# Fitting a nanobody to sulfite reductase

Asp36 sat on a helix of the target, a sulfite reductase from Desulfobacterales, and offered a binder two handles: a negatively charged side chain and a backbone able to accept hydrogen bonds. Here a nanobody directed at the surrounding site was altered step by step, each time starting from the best design so far, the incumbent. All structures and changes in binding came from computation, not measurement.

Target sequence: MAEATFQGKTFTIDEDGFLEDYETGKCEEWIQFVKDQEGIDELNDEHRKVLNVLQDYYEKNGIAPMVRVLSKVTKFKLKHIYELFPSGPGKGACKMAGLPKPTGCV

Starting nanobody: QVQLVESGGGVVQTGDSLMLSCTVSGHISDRYLVGWFRQTPRKQREFVAAIDDSGTALIYGNSVKGRFTVSRDNAKNMVYLRMNSLKPEDTAVYFCAVIRVDSLGPLRDDSYDYWGQGTQVTVSS

Computed backbone of the complex, before any changes:
């Protein structure tokens, strides 16, 4: 466990850099932290669609969706998800959405 | 082509302060973190603290938060670890290392691409 500080806000992260407390991850400050670390200039509507799908699915099911499900619901191919999130659907999109490290593989 | 050199280690007493330095040389084209790790003979290498290339993101391991401060001076290509309120349990070889941000987890030593040789810190009771 470690403590990350970004722009005056403090987050508890696991060893892979995922947020420990999802309620903190719903806030814009966490999203901006991961965006900054990923080197993404601005989040567009497609980024937000992916994040919303991830958060909504997690809130209903208690786990992250498989990549196949994420791709189907967003209507984005996996390649496009990697274009939006350079670290991919797990280490990029799920992390930015504030989800815990995914335990299910695709 | 990235080289890291630690300095500032030594022998101090419990409760003392010490500042370690890490010189980072070479070209790093992506966003990155400079992390500090420490190693004792019997334990796995432990994450201590990290700072990103802009100095905006700071990360502290729970065992050192509130006592240690990481900072950087980009004009000198230096990263610093200021260690306050030192305890015998802080005795270790301290390493600095670099990870590109798009890699695995920042707390995992196997995610770091480049490592220094280490500097010994010994805290006497």
């Amino acid at each position: 466990m470690a403590e990350a500080t970004f722009q005056g806000k403090t987050f508890t992260i696991d060893e892979d850099g995922f947020l420990e407390d999802y309620e903190t991850g719903k806030c814009e400050e966490w999203i901006q932290f991961v965006k900054d670390q990923e080197g993404i200039d601005e989040l567009n509507d497609e980024h937000r669609k992916v994040l919303n799908v991830l958060q909504d699915y997690y809130e209903k099911n208690g786990i992250a969706p498989m990549v196949r499900v994420l791709s189907k619901v967003t209507k984005f191919k996996l390649k496009h998800i990697y274009e939006l999130f350079p670290s991919g659907p797990g280490k990029g999109a799920c992390k930015m959405a504030g989800l815990p490290k995914p335990t299910g593989c695709v | 082509q990235v080289q890291l050199v630690e300095s500032g280690g030594g022998v101090v007493q419990t409760g003392d302060s010490l500042m370690l330095s890490c010189t980072v040389s070479g070209h790093i084209s992506d966003r990155y973190l400079v992390g500090w790790f420490r190693q004792t003979p019997r334990k796995q290498r432990e994450f201590v603290a990290a700072i990103d290339d802009s100095g905006t993101a700071l990360i502290y391991g729970n065992s050192v938060k509130g006592r240690f401060t990481v900072s950087r001076d980009n004009a000198k290509n230096m990263v610093y670890l200021r260690m306050n309120s030192l305890k015998p349990e802080d005795t270790a070889v301290y390493f600095c290392a670099v990870i590109r941000v798009d890699s695995l987890g920042p707390l995992r030593d196997d995610s770091y691409d480049y490592w220094g040789q280490g500097t010994q810190v010994t805290v006497s009771s």

Residues are numbered sequentially along each chain, without an antibody scheme. At the start, the nanobody's first binding loop, CDR1, met the helix, CDR2 and the adjoining framework paired with a target strand, and CDR3 reached across the helix and nearby loops.

## 1. Arg31 and Val101

With glutamine in place of Arg31 and leucine in place of Val101, the predicted interaction was severely undermined. In CDR1, Arg31 had formed a salt bridge with target Asp36 and hydrogen-bonded to its backbone, while Val101 in CDR3 had rested against target Gln37. The variant could not be placed reliably, and neither substitution could be blamed alone.

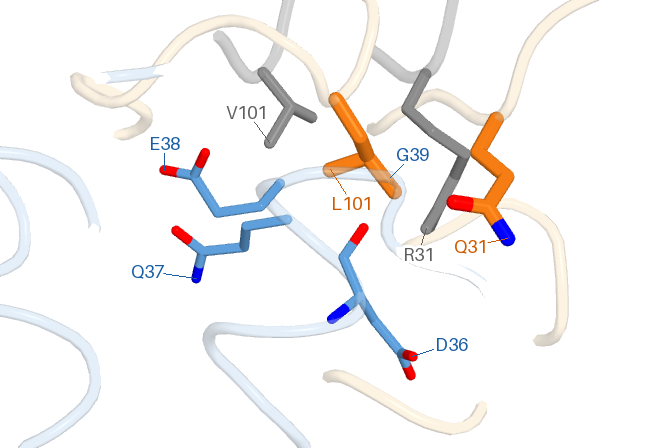
Glutamine in place of Arg31 and leucine in place of Val101, with old side chains gray, new ones orange and target residues Asp36 to Gly39 blue. In every panel, a dashed line is a polar contact in that particular model; the text goes by what most predictions agree on, which may be fewer bonds.

## 2. Asp52 and Asp102

Relative to the incumbent, serine in place of Asp52 and alanine in place of Asp102 were predicted to favor complex formation. In CDR2, Asp52 had hydrogen-bonded to target Gln37 but lay near the like charge of target Asp36; serine only grazed Gln37. In CDR3, Asp102 had brushed target Ser87, whereas the alanine's backbone bonded to target Lys91.

Binder Thr56 also gained a hydrogen bond to target Asp36, and Arg31 a contact with target Gly39. Shedding negative charge beside an acidic surface plausibly helped, though neither substitution was tested alone. Both were carried forward.

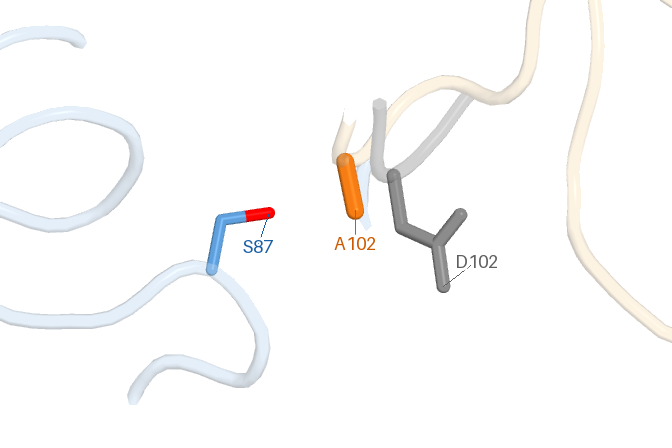
Alanine in place of Asp102, with target Ser87.

## 3. Arg31

The variant with asparagine in place of Arg31 was expected to bind less tightly than the incumbent. Asparagine still touched target Gly39 but lost the hydrogen bond to the target's Asp36 backbone, probably for lack of reach. The recently gained bonds from binder Thr56 and Ala102 went too.

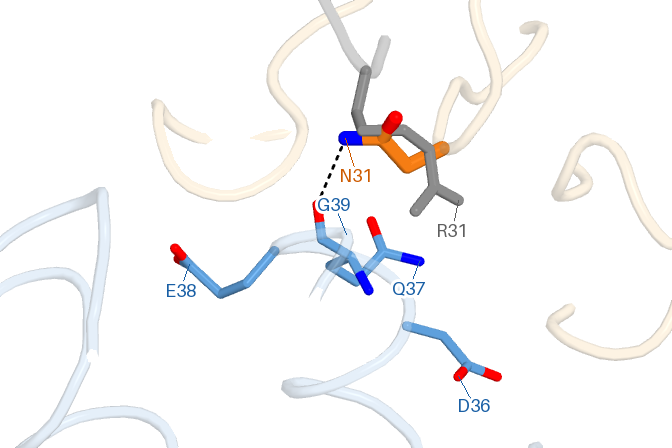
Asparagine in place of Arg31, with target Asp36 to Gly39.

## 4. Leu107

Proline in place of Leu107 greatly weakened the modelled interaction. This CDR3 leucine had nestled against target Met1, Ala2 and Glu15, bonding backbone to backbone with the last. Proline lacks an amide hydrogen and constrains the chain, so it may have disrupted both roles, but no dependable pose emerged to confirm that.

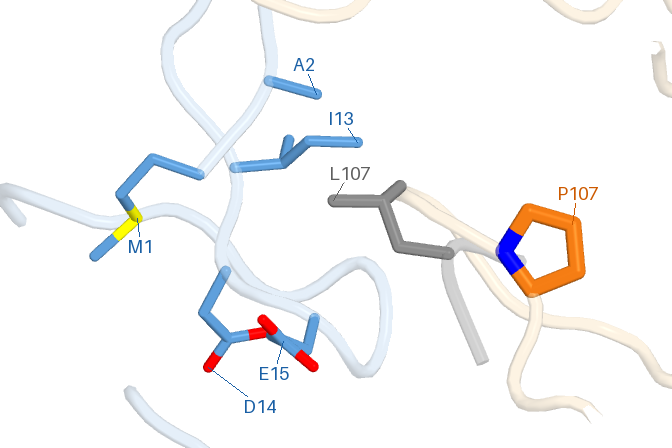
Proline in place of Leu107, laid onto the earlier design's pose, with target Met1, Ala2 and Glu15.

## 5. Gly105

Compared with the incumbent, aspartate in place of Gly105 was computed to strongly disfavor the complex. This CDR3 glycine had skimmed target Glu15 and Asp16. Aspartate formed a salt bridge with target Lys91 but brought its charge close to Asp16, and binder Arg31 and Thr56 lost their hydrogen bonds to the helix.

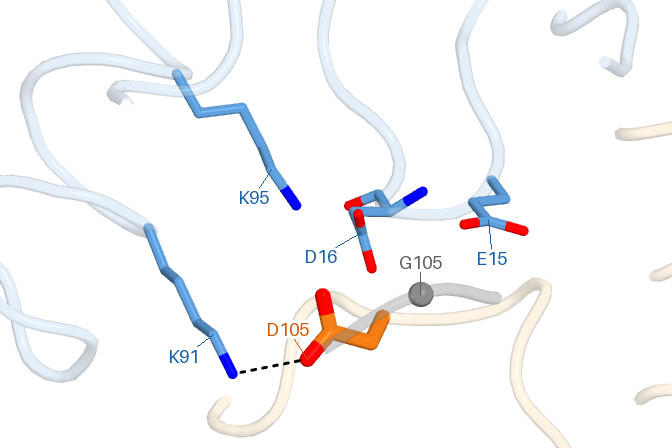
Aspartate in place of Gly105, with target Glu15, Asp16, Lys91 and Lys95.

## 6. Ser54

The design with threonine in place of Ser54 was predicted to bind more tightly than the incumbent, and replaced it. Both residues made only glancing contact with target Asp36, so the contacts here did not explain the gain. Threonine's branched side chain might have steadied CDR2.

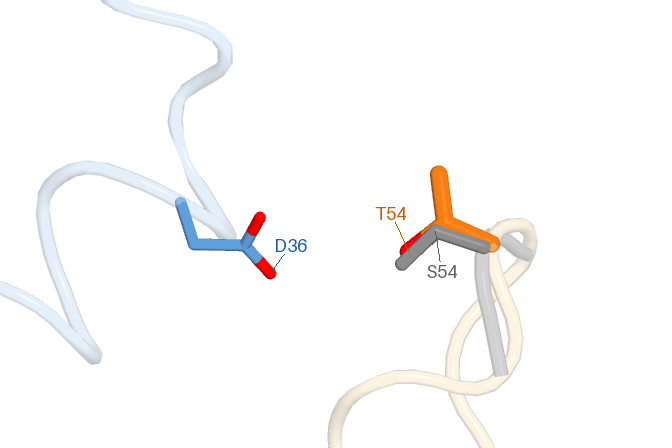
Threonine in place of Ser54, with target Asp36.

## 7. Ala57 and Leu58

With glycine in place of Ala57 and alanine in place of Leu58, the computed interaction was weakened. In CDR2, Ala57 had pressed against target Phe33, which glycine hardly reached. Position 58 kept its backbone pairing with target Thr5, a bond that did not involve the side chain.

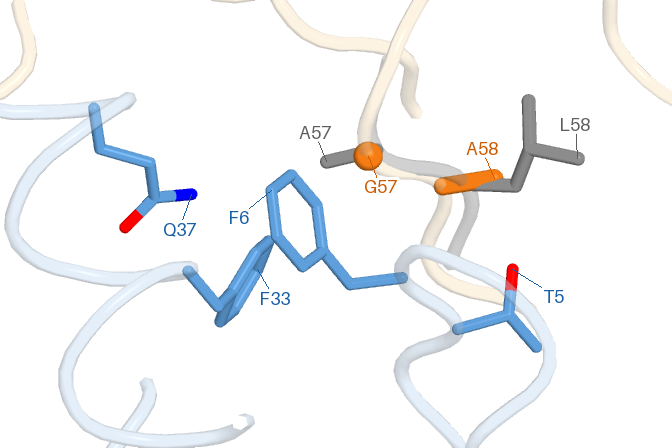
Glycine in place of Ala57 and alanine in place of Leu58, with target Thr5, Phe6 and Phe33.

## 8. Arg31 and Val101

Against the incumbent, lysine in place of Arg31 and alanine in place of Val101 made predicted complex formation far less favorable. Arg31 had by now been bonding to the backbones of target Asp36 and Gln37; lysine formed a salt bridge with Asp36 instead. Valine had leaned on target Gln37 and Glu38, while alanine scarcely met Gln37. Either loss could have mattered.

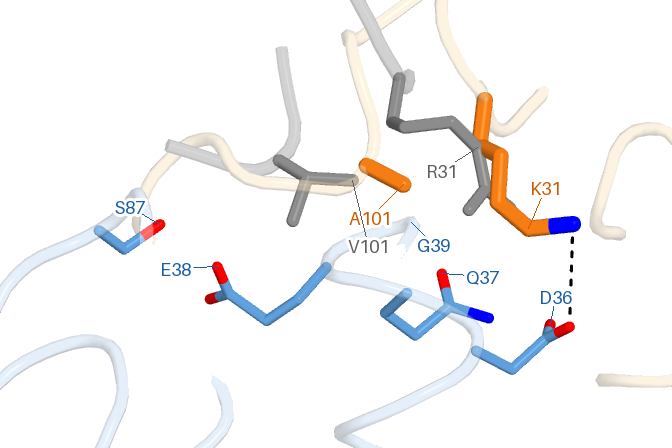
Lysine in place of Arg31 and alanine in place of Val101, with target Asp36 to Gly39 and Ser87.

## 9. Thr56 and Asp113

The variant with leucine in place of Thr56 and isoleucine in place of Asp113 was expected to bind much less tightly than the incumbent. Leucine preserved CDR2's contact with target Phe6 but had no hydroxyl to bond with target Asp36. Position 113 in CDR3 had no lasting target contact either way, although an effect on loop shape remained possible.

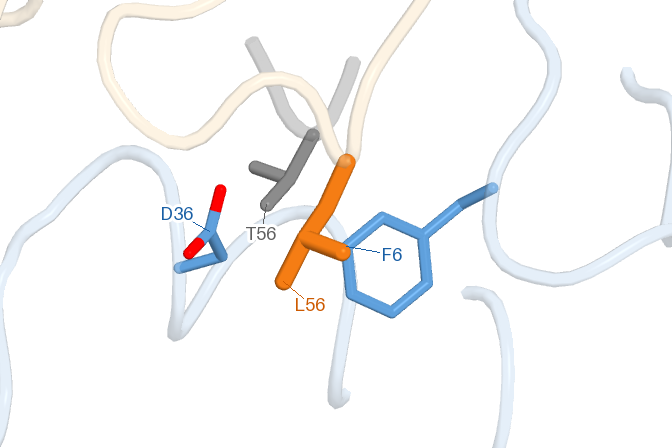
Leucine in place of Thr56, with target Phe6 and Asp36.

## 10. Val101

Alanine in place of Val101, on its own, sharply undermined the predicted interaction. It touched target Gln37 but no longer Glu38, and the hydrogen bonds from binder Thr56 to target Asp36 and binder Ala102 to target Lys91 disappeared. Valine's extra bulk probably helped seat CDR3 against the helix.

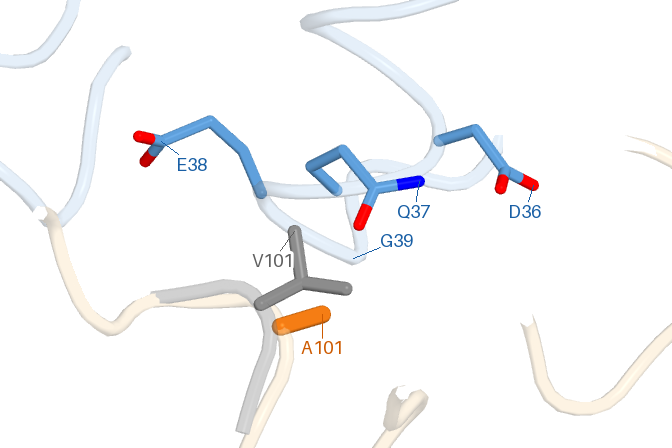
Alanine in place of Val101, the old binder laid onto the new pose, with target Asp36 to Gly39.

## 11. Arg31

Relative to the incumbent, lysine in place of Arg31 was modelled as disfavoring the complex. It kept the positive charge and the contact with target Gly39, but traded hydrogen bonds to the helix backbone for a salt bridge with target Asp36. Arginine's forked guanidinium tip, which can donate several hydrogen bonds in a plane, apparently offered more than charge.

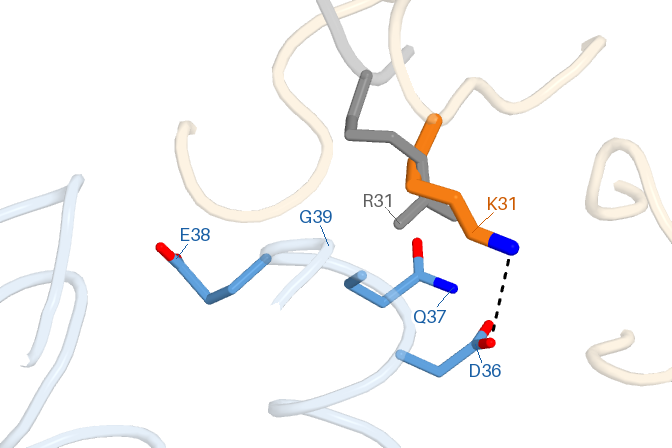
Lysine in place of Arg31, with target Asp36 to Gly39.

## 12. Ala57

With glycine in place of Ala57, the nanobody was predicted to bind far less tightly than the incumbent. Contact with target Phe33 faded again, suggesting that a methyl against that ring mattered, or that glycine loosened the backbone. The contacts did not reveal why the penalty had been milder in step 7.

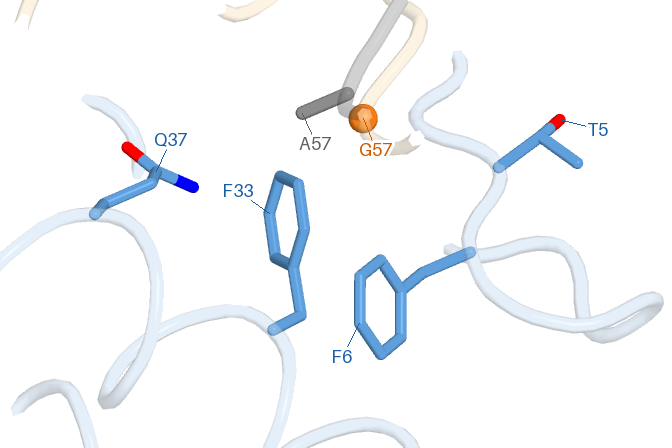
Glycine in place of Ala57, with target Thr5, Phe6 and Phe33.

## 13. Arg31 and Thr56

Lysine in place of Arg31 and leucine in place of Thr56 greatly eroded the computed interaction. They still lay against target Gly39 and Phe6 respectively, but both positions lost their hydrogen bonds to the helix. Since lysine alone had cost less, leucine likely added to the damage.

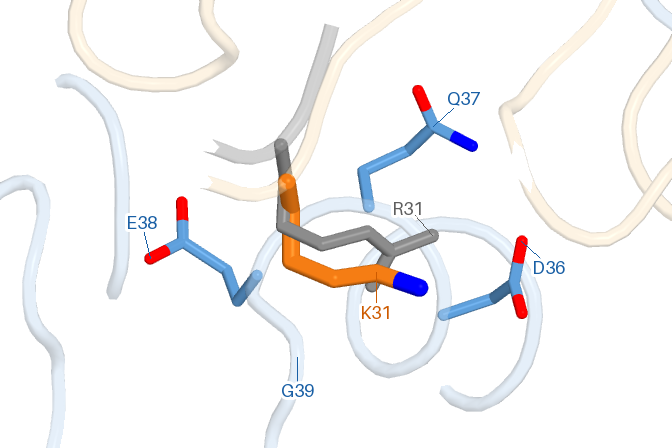
Lysine in place of Arg31, with target Asp36, Gln37, Glu38 and Gly39.

## 14. Arg31 and Ala57

Compared with the incumbent, lysine in place of Arg31 and glycine in place of Ala57 were predicted to heavily disfavor binding. Lysine again exchanged bonds to the target backbone for a salt bridge, and glycine largely let go of target Phe33. Each substitution had also fared poorly alone.

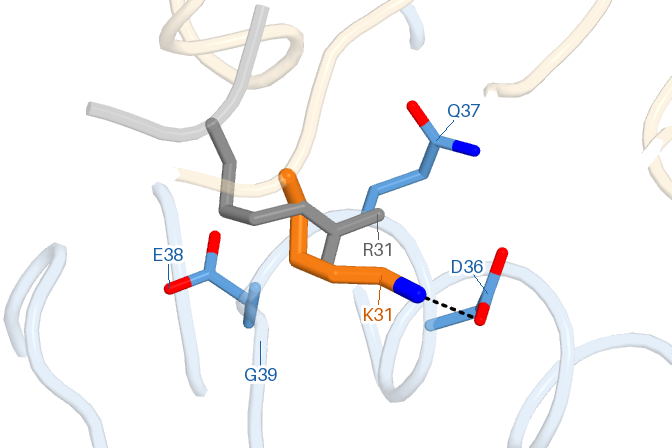
Lysine in place of Arg31, beside target Asp36 to Gly39.

## 15. Gly105

The variant with asparagine in place of Gly105 had much weaker expected binding than the incumbent. Unlike glycine, asparagine bonded to the backbone of target Glu15 and settled against target Asp16. However, binder Thr56, Ile59 and Ala102 lost contacts. Asparagine is neutral, so repulsion alone could not account for this position's sensitivity.

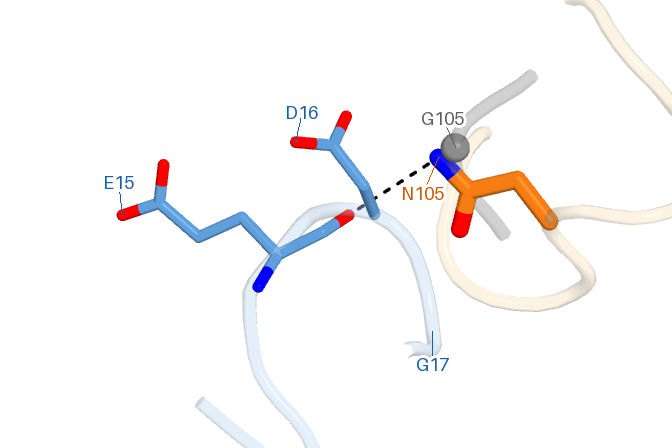
Asparagine in place of Gly105, with target Glu15, Asp16 and Gly17.

## 16. Gly105

With arginine in place of Gly105, the modelled interaction was badly undermined. Arginine gained a salt bridge with target Asp16 but approached the positive target Lys91, which lost its bond to binder Ala102. Negative, neutral and positive replacements had all done poorly, suggesting that the loop relied on glycine's small size or backbone freedom.

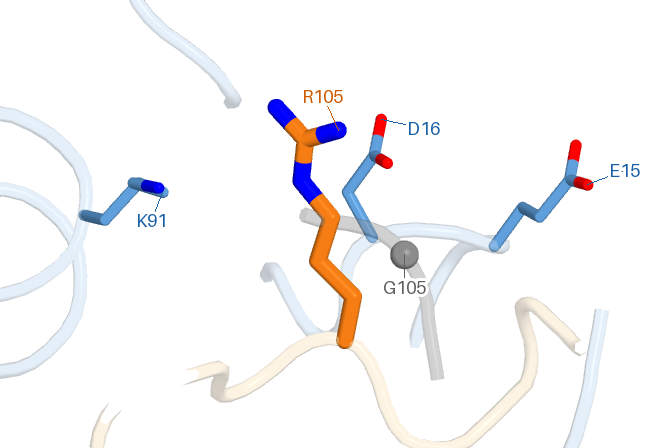
Arginine in place of Gly105, with target Glu15, Asp16 and Lys91.

## What the predictions favored

The best design came from step 6, with serine in place of Asp52, threonine in place of Ser54 and alanine in place of Asp102. Its predicted binding was far better than the starting nanobody's, and its interface was modelled with confidence.

Final nanobody: QVQLVESGGGVVQTGDSLMLSCTVSGHISDRYLVGWFRQTPRKQREFVAAISDTGTALIYGNSVKGRFTVSRDNAKNMVYLRMNSLKPEDTAVYFCAVIRVASLGPLRDDSYDYWGQGTQVTVSS

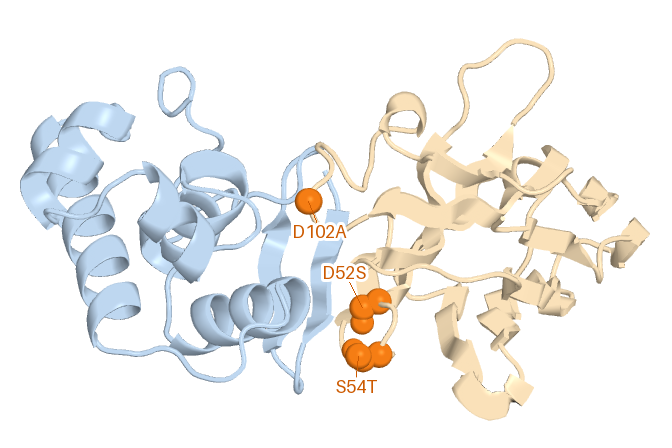
The whole final complex, with the target pale blue, the binder pale orange and side chains that differ from the start as orange spheres.

Around the target's helix, the predictions favored a binder with arginine at 31 to bond to the backbone, threonine at 56 to reach Asp36, alanine at 57 against Phe33, and valine at 101 against Gln37 and Glu38. Neutral residues at 52 and 102 were preferred as a pair, as was threonine at 54.

Along the strand, binder Leu58 and Tyr60 supplied backbone pairing, Ile59 nonpolar contact, and Lys65 a salt bridge to target Glu3, though none was tested alone. At the target's loops, the predictions favored glycine at binder position 105 and leucine over proline at 107. They argued against trimming snug nonpolar side chains, and against adding salt bridges at the expense of existing hydrogen bonds.